Side-chain replacements in a minibinder against an ANTAR domain protein

The binder covered a long surface of an ANTAR domain-containing protein from Amycolatopsis, running from a hydrophobic patch of helices and strands to a helix where a phenylalanine sat among arginines. Against it, the 76-residue minibinder laid two helices and their adjoining loops.

Target sequence: MRIAGLLGLDVLTIDLVNSAGTLELVWSDPADGPGPELDDLQYTLGDGPTLEAVEEGYTVSEPDLAATDQARWPLFLPAAMQSPARAVIAAPLQVHGETVGALTGYRATPGAMTASQSHDFHRVRQALLPLVSQSAPNGTGDGLRRYREEVQQAAEFLAATLAIPPDHALARLRAYSFRHDRSLADLARDALTRRLRLD

Starting binder sequence: DDDDISDELILKFVREVLEDFKERFKRKAERILDELEDEGDENADEIKEELEEAAEEKSDKLDGPFEQYKEELKER

In silico complex, binder last:
Amino acid sequence: MRIAGLLGLDVLTIDLVNSAGTLELVWSDPADGPGPELDDLQYTLGDGPTLEAVEEGYTVSEPDLAATDQARWPLFLPAAMQSPARAVIAAPLQVHGETVGALTGYRATPGAMTASQSHDFHRVRQALLPLVSQSAPNGTGDGLRRYREEVQQAAEFLAATLAIPPDHALARLRAYSFRHDRSLADLARDALTRRLRLD
Amino acid sequence: DDDDISDELILKFVREVLEDFKERFKRKAERILDELEDEGDENADEIKEELEEAAEEKSDKLDGPFEQYKEELKER
Repeated sequence: MRIAGLLGLDVLTIDLVNSAGTLELVWSDPADGPGPELDDLQYTLGDGPTLEAVEEGYTVSEPDLAATDQARWPLFLPAAMQSPARAVIAAPLQVHGETVGALTGYRATPGAMTASQSHDFHRVRQALLPLVSQSAPNGTGDGLRRYREEVQQAAEFLAATLAIPPDHALARLRAYSFRHDRSLADLARDALTRRLRLD
Repeated sequence: DDDDISDELILKFVREVLEDFKERFKRKAERILDELEDEGDENADEIKEELEEAAEEKSDKLDGPFEQYKEELKER
């Protein structure tokens, strides 16, 4: 029995904020369903329910996407209506008061979750917290855009300093971050202040 | 209460997520190595084992919290 179906959902996704300060899809049920595309729309377009839950730290619930105020997600909503999705719930995954990701569910039919489904959705959310607390990178939690800008600046600086392409410099930063279990934000700052060797 | 998903089904789901996280650490290490090799990085061969070791360490860190969660469910 698929967990999404037990919750009254057609799709369930888990996103984590990665060391680059962006959302990364780490689970989708069903794996071959529309979850990855719905998730990618939000990252690509810059608005949407998962992003709102992460950025604002509260649960987002829209039982009828066709009736949702277009100003809420002006880019995500028109794109999402090209998919089967018609209802969404997105809740932040919070560890020690910091949002480290989100649990998002979609349904192909409009309608609010029942009290039992909502209760079980939050039970599932709580059950995930031990795993995400161990796998989440340490970061400032200052927001997705800030991490990305700092990492890009560091990559460009290192590229110029080392006389290598920016993509090569970024790959070196990612390798160092992964090897040493350090956030890309902290590494970017160290690189810009010349406290980091990537040799 | 009678409509609630059983603790056993939630545990099964969490275990599936845990195994997927472990696989993703391995794939992330491989992807980083591929990026370095594609750029012709002279250090790629030297850090390959370190990337693989880091992936295993990250994976091993998940086992403790999962077992603790499993024990807590036995109380219910």

All structures and changes in binding described here came from computation, not measurement. Each design was built on the best binder so far, called the baseline, and compared with it. Residues belong to the binder unless marked as the target's.

L18N with D41F gave a poorer predicted binder. In the first helix, N18 still met target L131 but offered it a polar amide. In the connecting loop, F41 rested against target R172, giving up the aspartate's salt bridge there and its hydrogen bond to target H168. Either replacement could have been responsible.

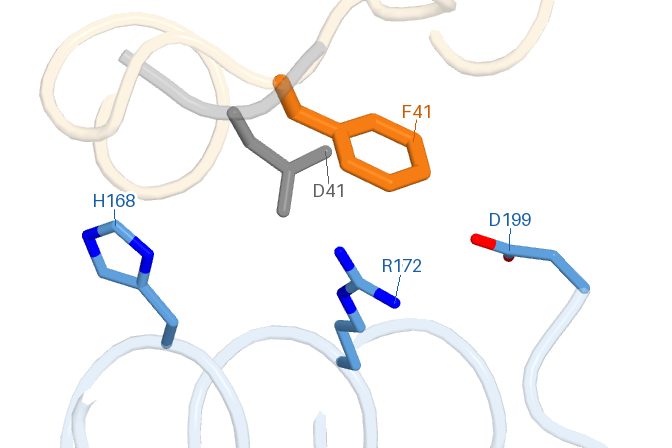
D41F beside target H168 and R172, with the old side chain gray, the new one orange and target residues blue. Dashes in these pictures mark polar contacts in a single prediction; the text follows the consensus of the predictions, so the two can differ.

With I10L, F13Y and K58R, the design was less likely to bind, by the model. On the first helix, L10 traded target R123 for A127, while Y13 hydrogen-bonded to target W27 but lost target V124 and L128. R58, on the second helix, preserved the salt bridge to target D181. The tyrosine hydroxyl may have suited the hydrophobic patch poorly.

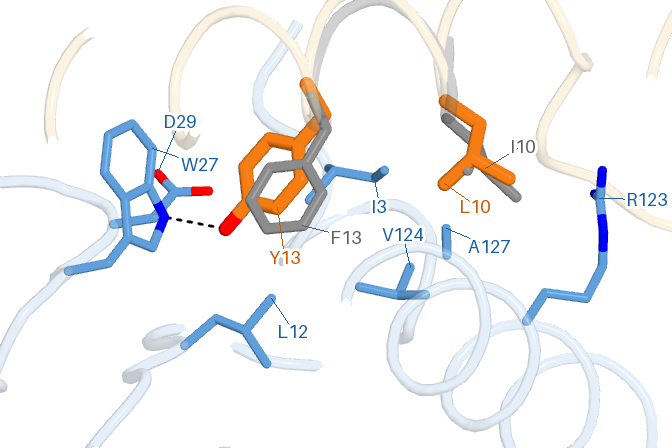
F13Y and I10L with target I3, L12, W27, R123, V124 and A127.

Combining E35D and E39S left the design about as likely to bind, by the model. Late in the first helix, the shorter D35 lost a salt bridge to target R174, while S39 removed a negative charge near target D167. The effects may have cancelled, or both may have been small.

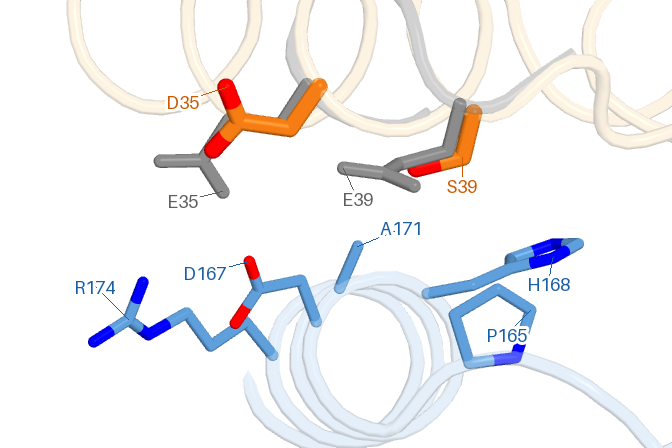
E39S and E35D near target D167, H168 and R174.

D20E, L36I and E42K produced a comparable predicted binder. E20 still lay against target W27, and I36 against target A171 and R172, as might be expected of similar side chains. The charge reversal at loop position 42 made no lasting contact.

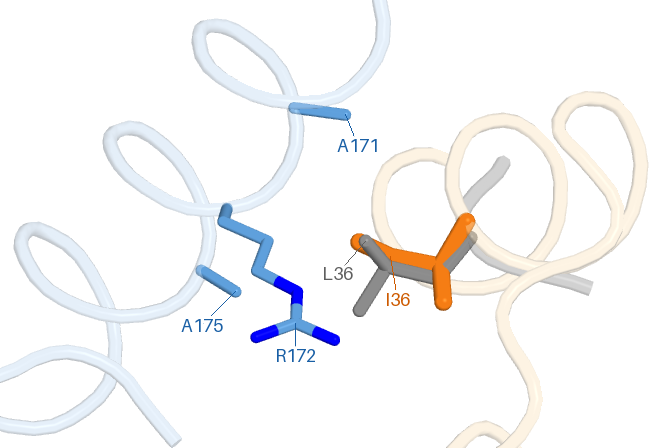
L36I with target A171, R172 and A175.

The design carrying D20A and P65T was a better predicted binder and became the baseline. A20 stayed against target W27, and T65, in the second helix, against target P130 and Q134. Elsewhere, F25 gained target F178, while I10 and F13 each lost some packing. Removing a charge beside an aromatic ring may have helped, as may removing a proline from a helix.

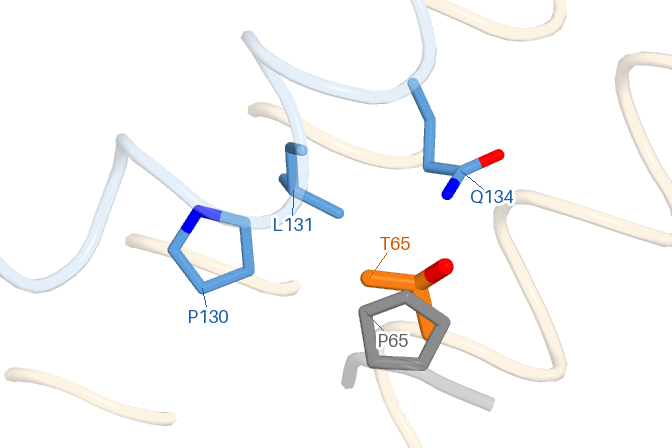
P65T beside target P130, L131 and Q134.

L9A, V14L and I47L made the design more likely to bind, by the model, and all were carried forward. The longer L14 added target L128 to its contacts with target A127 and L131. In the second helix, L47 settled against target R179, which isoleucine had only grazed, while position 9 stayed peripheral. Fuller hydrophobic packing was a plausible reason for the gain.

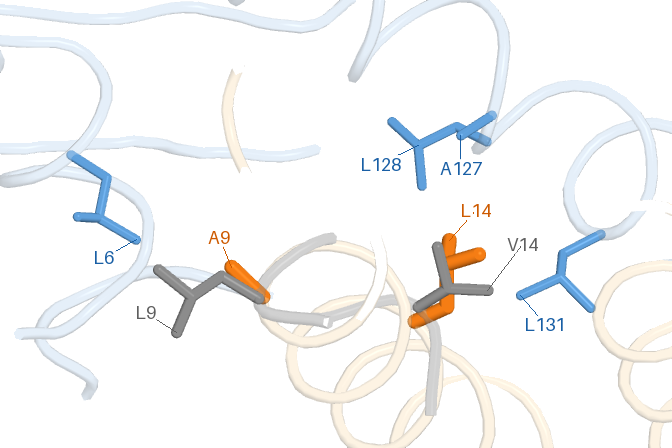
V14L and L9A with target L6, A127, L128 and L131.

I10T with F21Y yielded a far poorer predicted binder. Position 10 made little contact before or after. F21, midway along the first helix, had nestled among target I14, L16, V26, L131, V132 and S135. Tyrosine kept only packing with target L16 and a hydrogen bond to target S135, suggesting that this largely nonpolar pocket could not readily accommodate a hydroxyl.

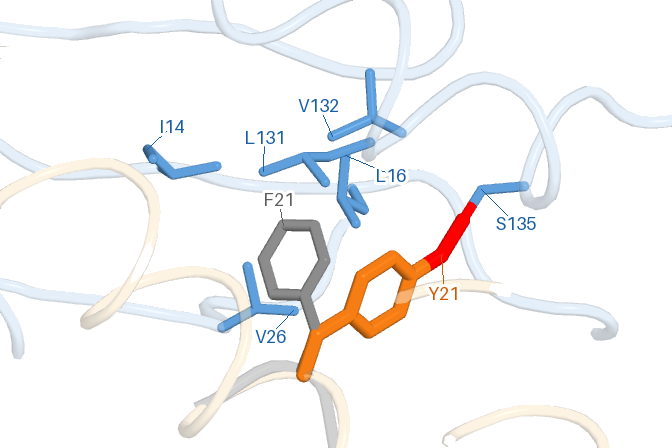
F21Y among target I14, L16, V26, L131, V132 and S135.

After L14T, F25K and T65Y, the model rated the design less likely to bind. The smaller, polar T14 lost target A127 and L128, and K25 only skimmed target S135 and F178, where phenylalanine had packed. Y65 gained a hydrogen bond to target Q134 but left target L131. The new bond apparently did not repay the lost packing.

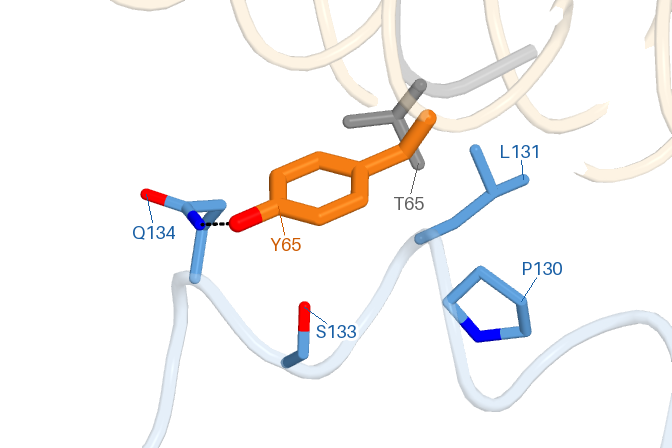
T65Y near target P130, L131 and Q134.

E50A, L51A and F66M, all in the second helix, resulted in a poorer predicted binder. A50 could not form the salt bridge to target R179, and A51 surrendered most of leucine's contact with target A175, F178 and R179. Position 66 remained marginal, so the two truncations were the likelier cause.

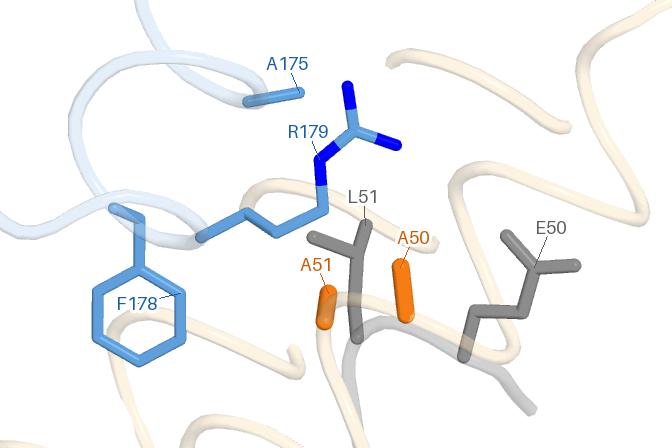
L51A and E50A facing target A175, F178 and R179.

With L47E and Y69M, the design was neither more nor less likely to bind, by the model. E47 exchanged packing against target R179 for a salt bridge, and M69, late in the second helix, moved from target A127 to target P130 and L131. Arginine offers both a hydrocarbon stem and a charged tip, which may explain the tolerance at position 47.

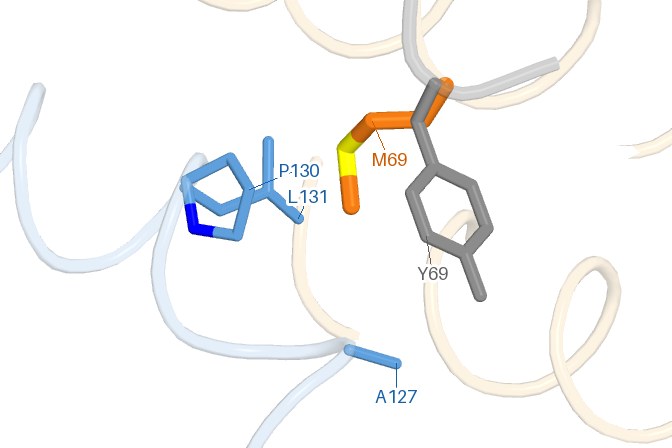
Y69M with target A127, P130 and L131.

D7P and E16I together made a poorer predicted binder. Both removed salt bridges from the first helix, D7's to target R123 and E16's to target R2. Proline found no stable partner, while isoleucine leaned on target W27, perhaps too little to replace the charge pairs.

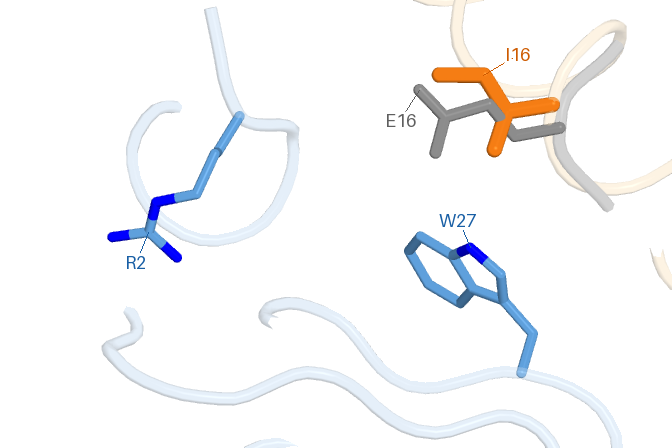
E16I with target R2 and W27.

R24M, R31V and A54V gave a predicted binder on a par with the baseline. M24 retained arginine's packing against target L16 and V26. Positions 24 and 31 lost their salt bridges to target E24, but the binder's R27 formed one, possibly compensating. In the second helix, V54 reached target R179, while F25 and L51 slipped off target F178.

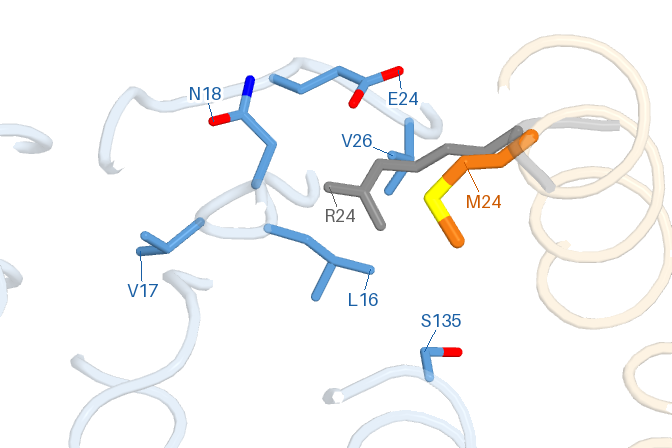
R24M near target L16, E24, V26 and S135.

Pairing F25T with K28I produced a better predicted binder, which became the baseline. Both first-helix positions still touched target F178, while position 25 lost target S135 and L14 lost target L131. These contacts did not explain the gain, though isoleucine may have been a more suitable neighbor than lysine for the aromatic ring.

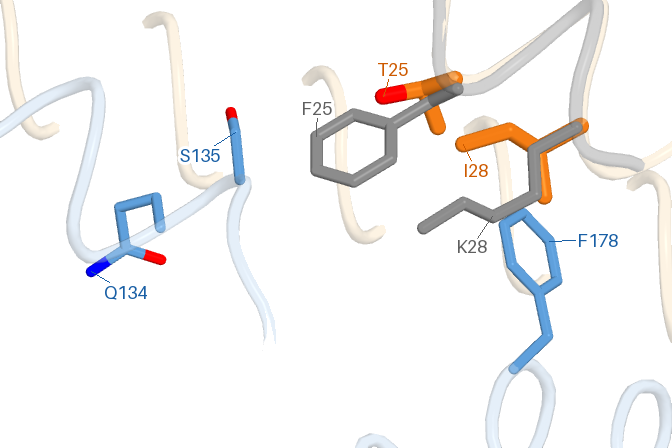
F25T and K28I with target Q134, S135 and F178.

F13R and K58M left the design far less likely to bind, by the model. The binder could no longer be placed reliably, so its new contacts were unknown. F13 had sat among target I3, I14, W27, V124 and L128, probably a hostile setting for a charge. Methionine also could not reproduce K58's salt bridge to target D181.

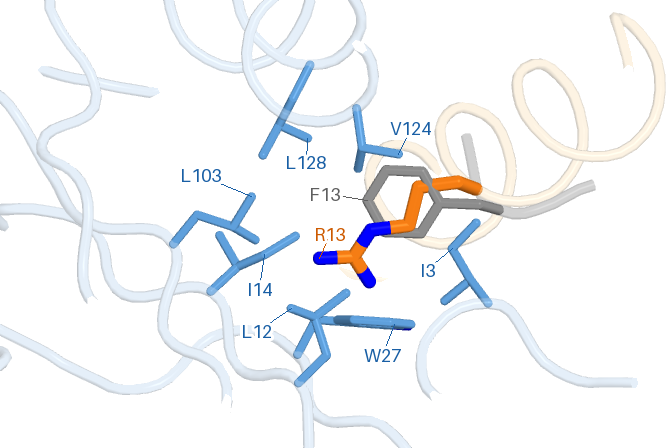
F13R laid onto the earlier design's pose, among target I3, I14, W27, V124 and L128.

The combination of I10H, A55K and L62F was a poorer predicted binder. H10 made scant contact, K55 drew back from target F178, and F62 kept leucine's partners, target L131 and Q134. Near position 10, I5 lost its backbone hydrogen bonds to target D120 and R123, and D7 lost its salt bridge, so a loosened amino terminus may have contributed.

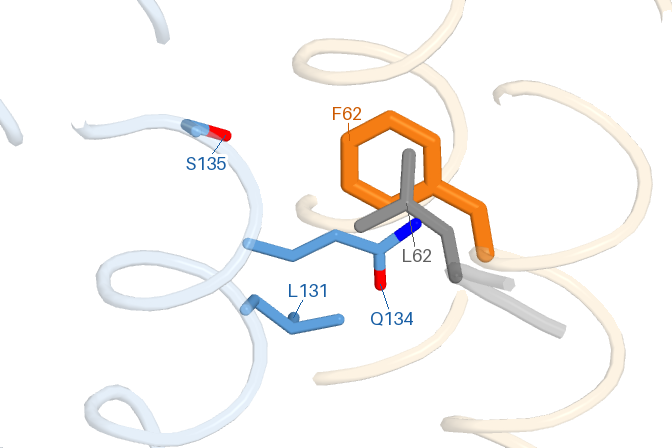
L62F beside target L131, Q134 and S135.

E16S with E39Y was about as likely to bind as the baseline, by the model. S16 swapped the salt bridge to target R2 for a hydrogen bond to target W27, suggesting that this bridge was dispensable. Y39 lay against target D167 and H168 without glutamate's repelling charge.

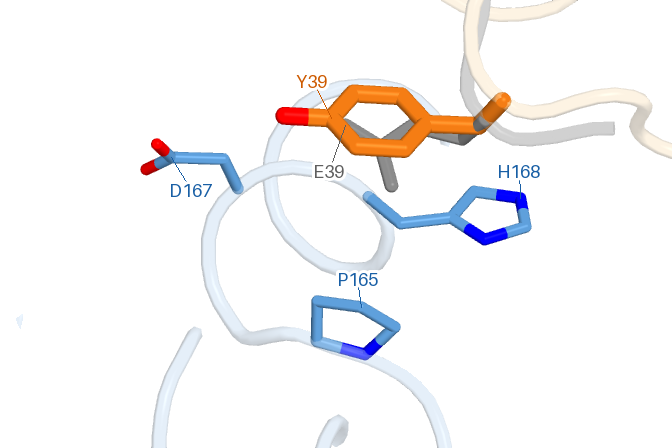
E39Y near target P165, D167 and H168.

Joining E39Y to D41L gave a similar predicted binder to the baseline. Y39 extended to target P165, while L41 abandoned target H168 and R172. Either the loop aspartate's polar contacts mattered little, or the tyrosine offset their loss.

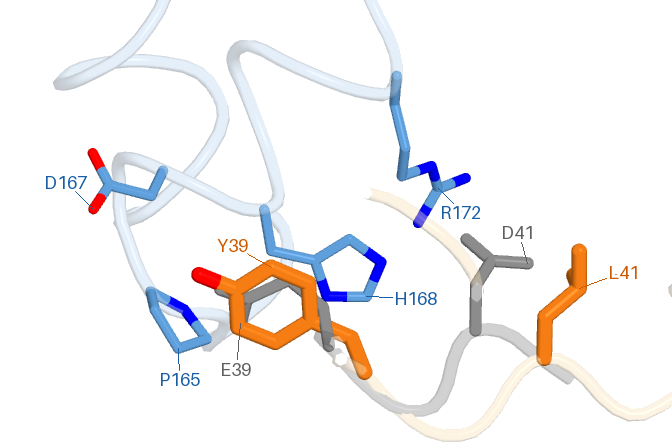
E39Y and D41L with target P165, D167, H168 and R172.

D4G, E39Y and R76Q made the design no more or less likely to bind, by the model. Y39 again covered target P165, D167 and H168, while positions 4 and 76, in the terminal loops, had little or no contact. Relieving the repulsion at position 39 thus seemed to offer little.

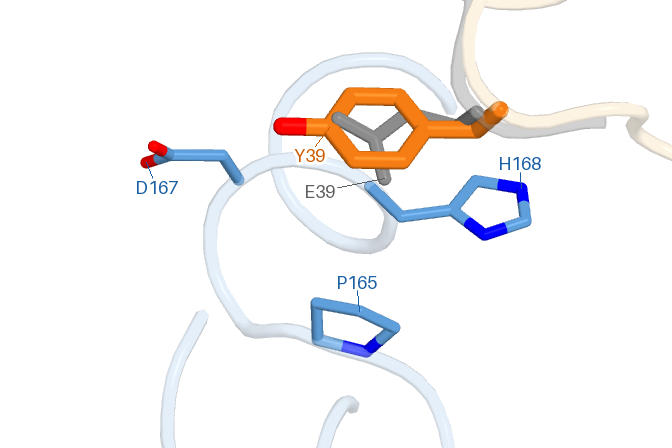
E39Y alongside target P165, D167 and H168.

The best design overall was the baseline reached with F25T and K28I, which also carried L9A, V14L, D20A, I47L and P65T. It was a far better predicted binder than the start, with a confidently modelled interface.

Final binder sequence: DDDDISDEAILKFLREVLEAFKERTKRIAERILDELEDEGDENADELKEELEEAAEEKSDKLDGTFEQYKEELKER

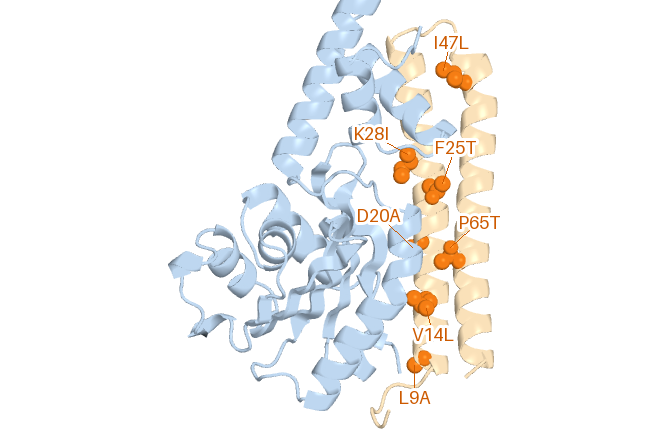
The whole final complex, with the target pale blue, the binder pale orange and side chains that differ from the start as orange spheres.

For this target, the predictions favored phenylalanines at binder positions 13 and 21, supported by aliphatic L14, V17 and L18 across the hydrophobic patch. They also favored uncharged side chains at 25, 28, 32, 51 and 55 around target F178, along with alanine at 20 and threonine at 65. At the edges, the best design kept D7, E50 and K58 opposite target R123, R179 and D181, respectively, while position 39 accepted varied side chains.

Designs fared worse in the predictions when they put hydroxyls, amides or charges at 13, 14, 18 or 21, trimmed 50 and 51 to alanine, or lost the polar contacts near the amino terminus. Because replacements always came in groups, each single-position preference remained an inference.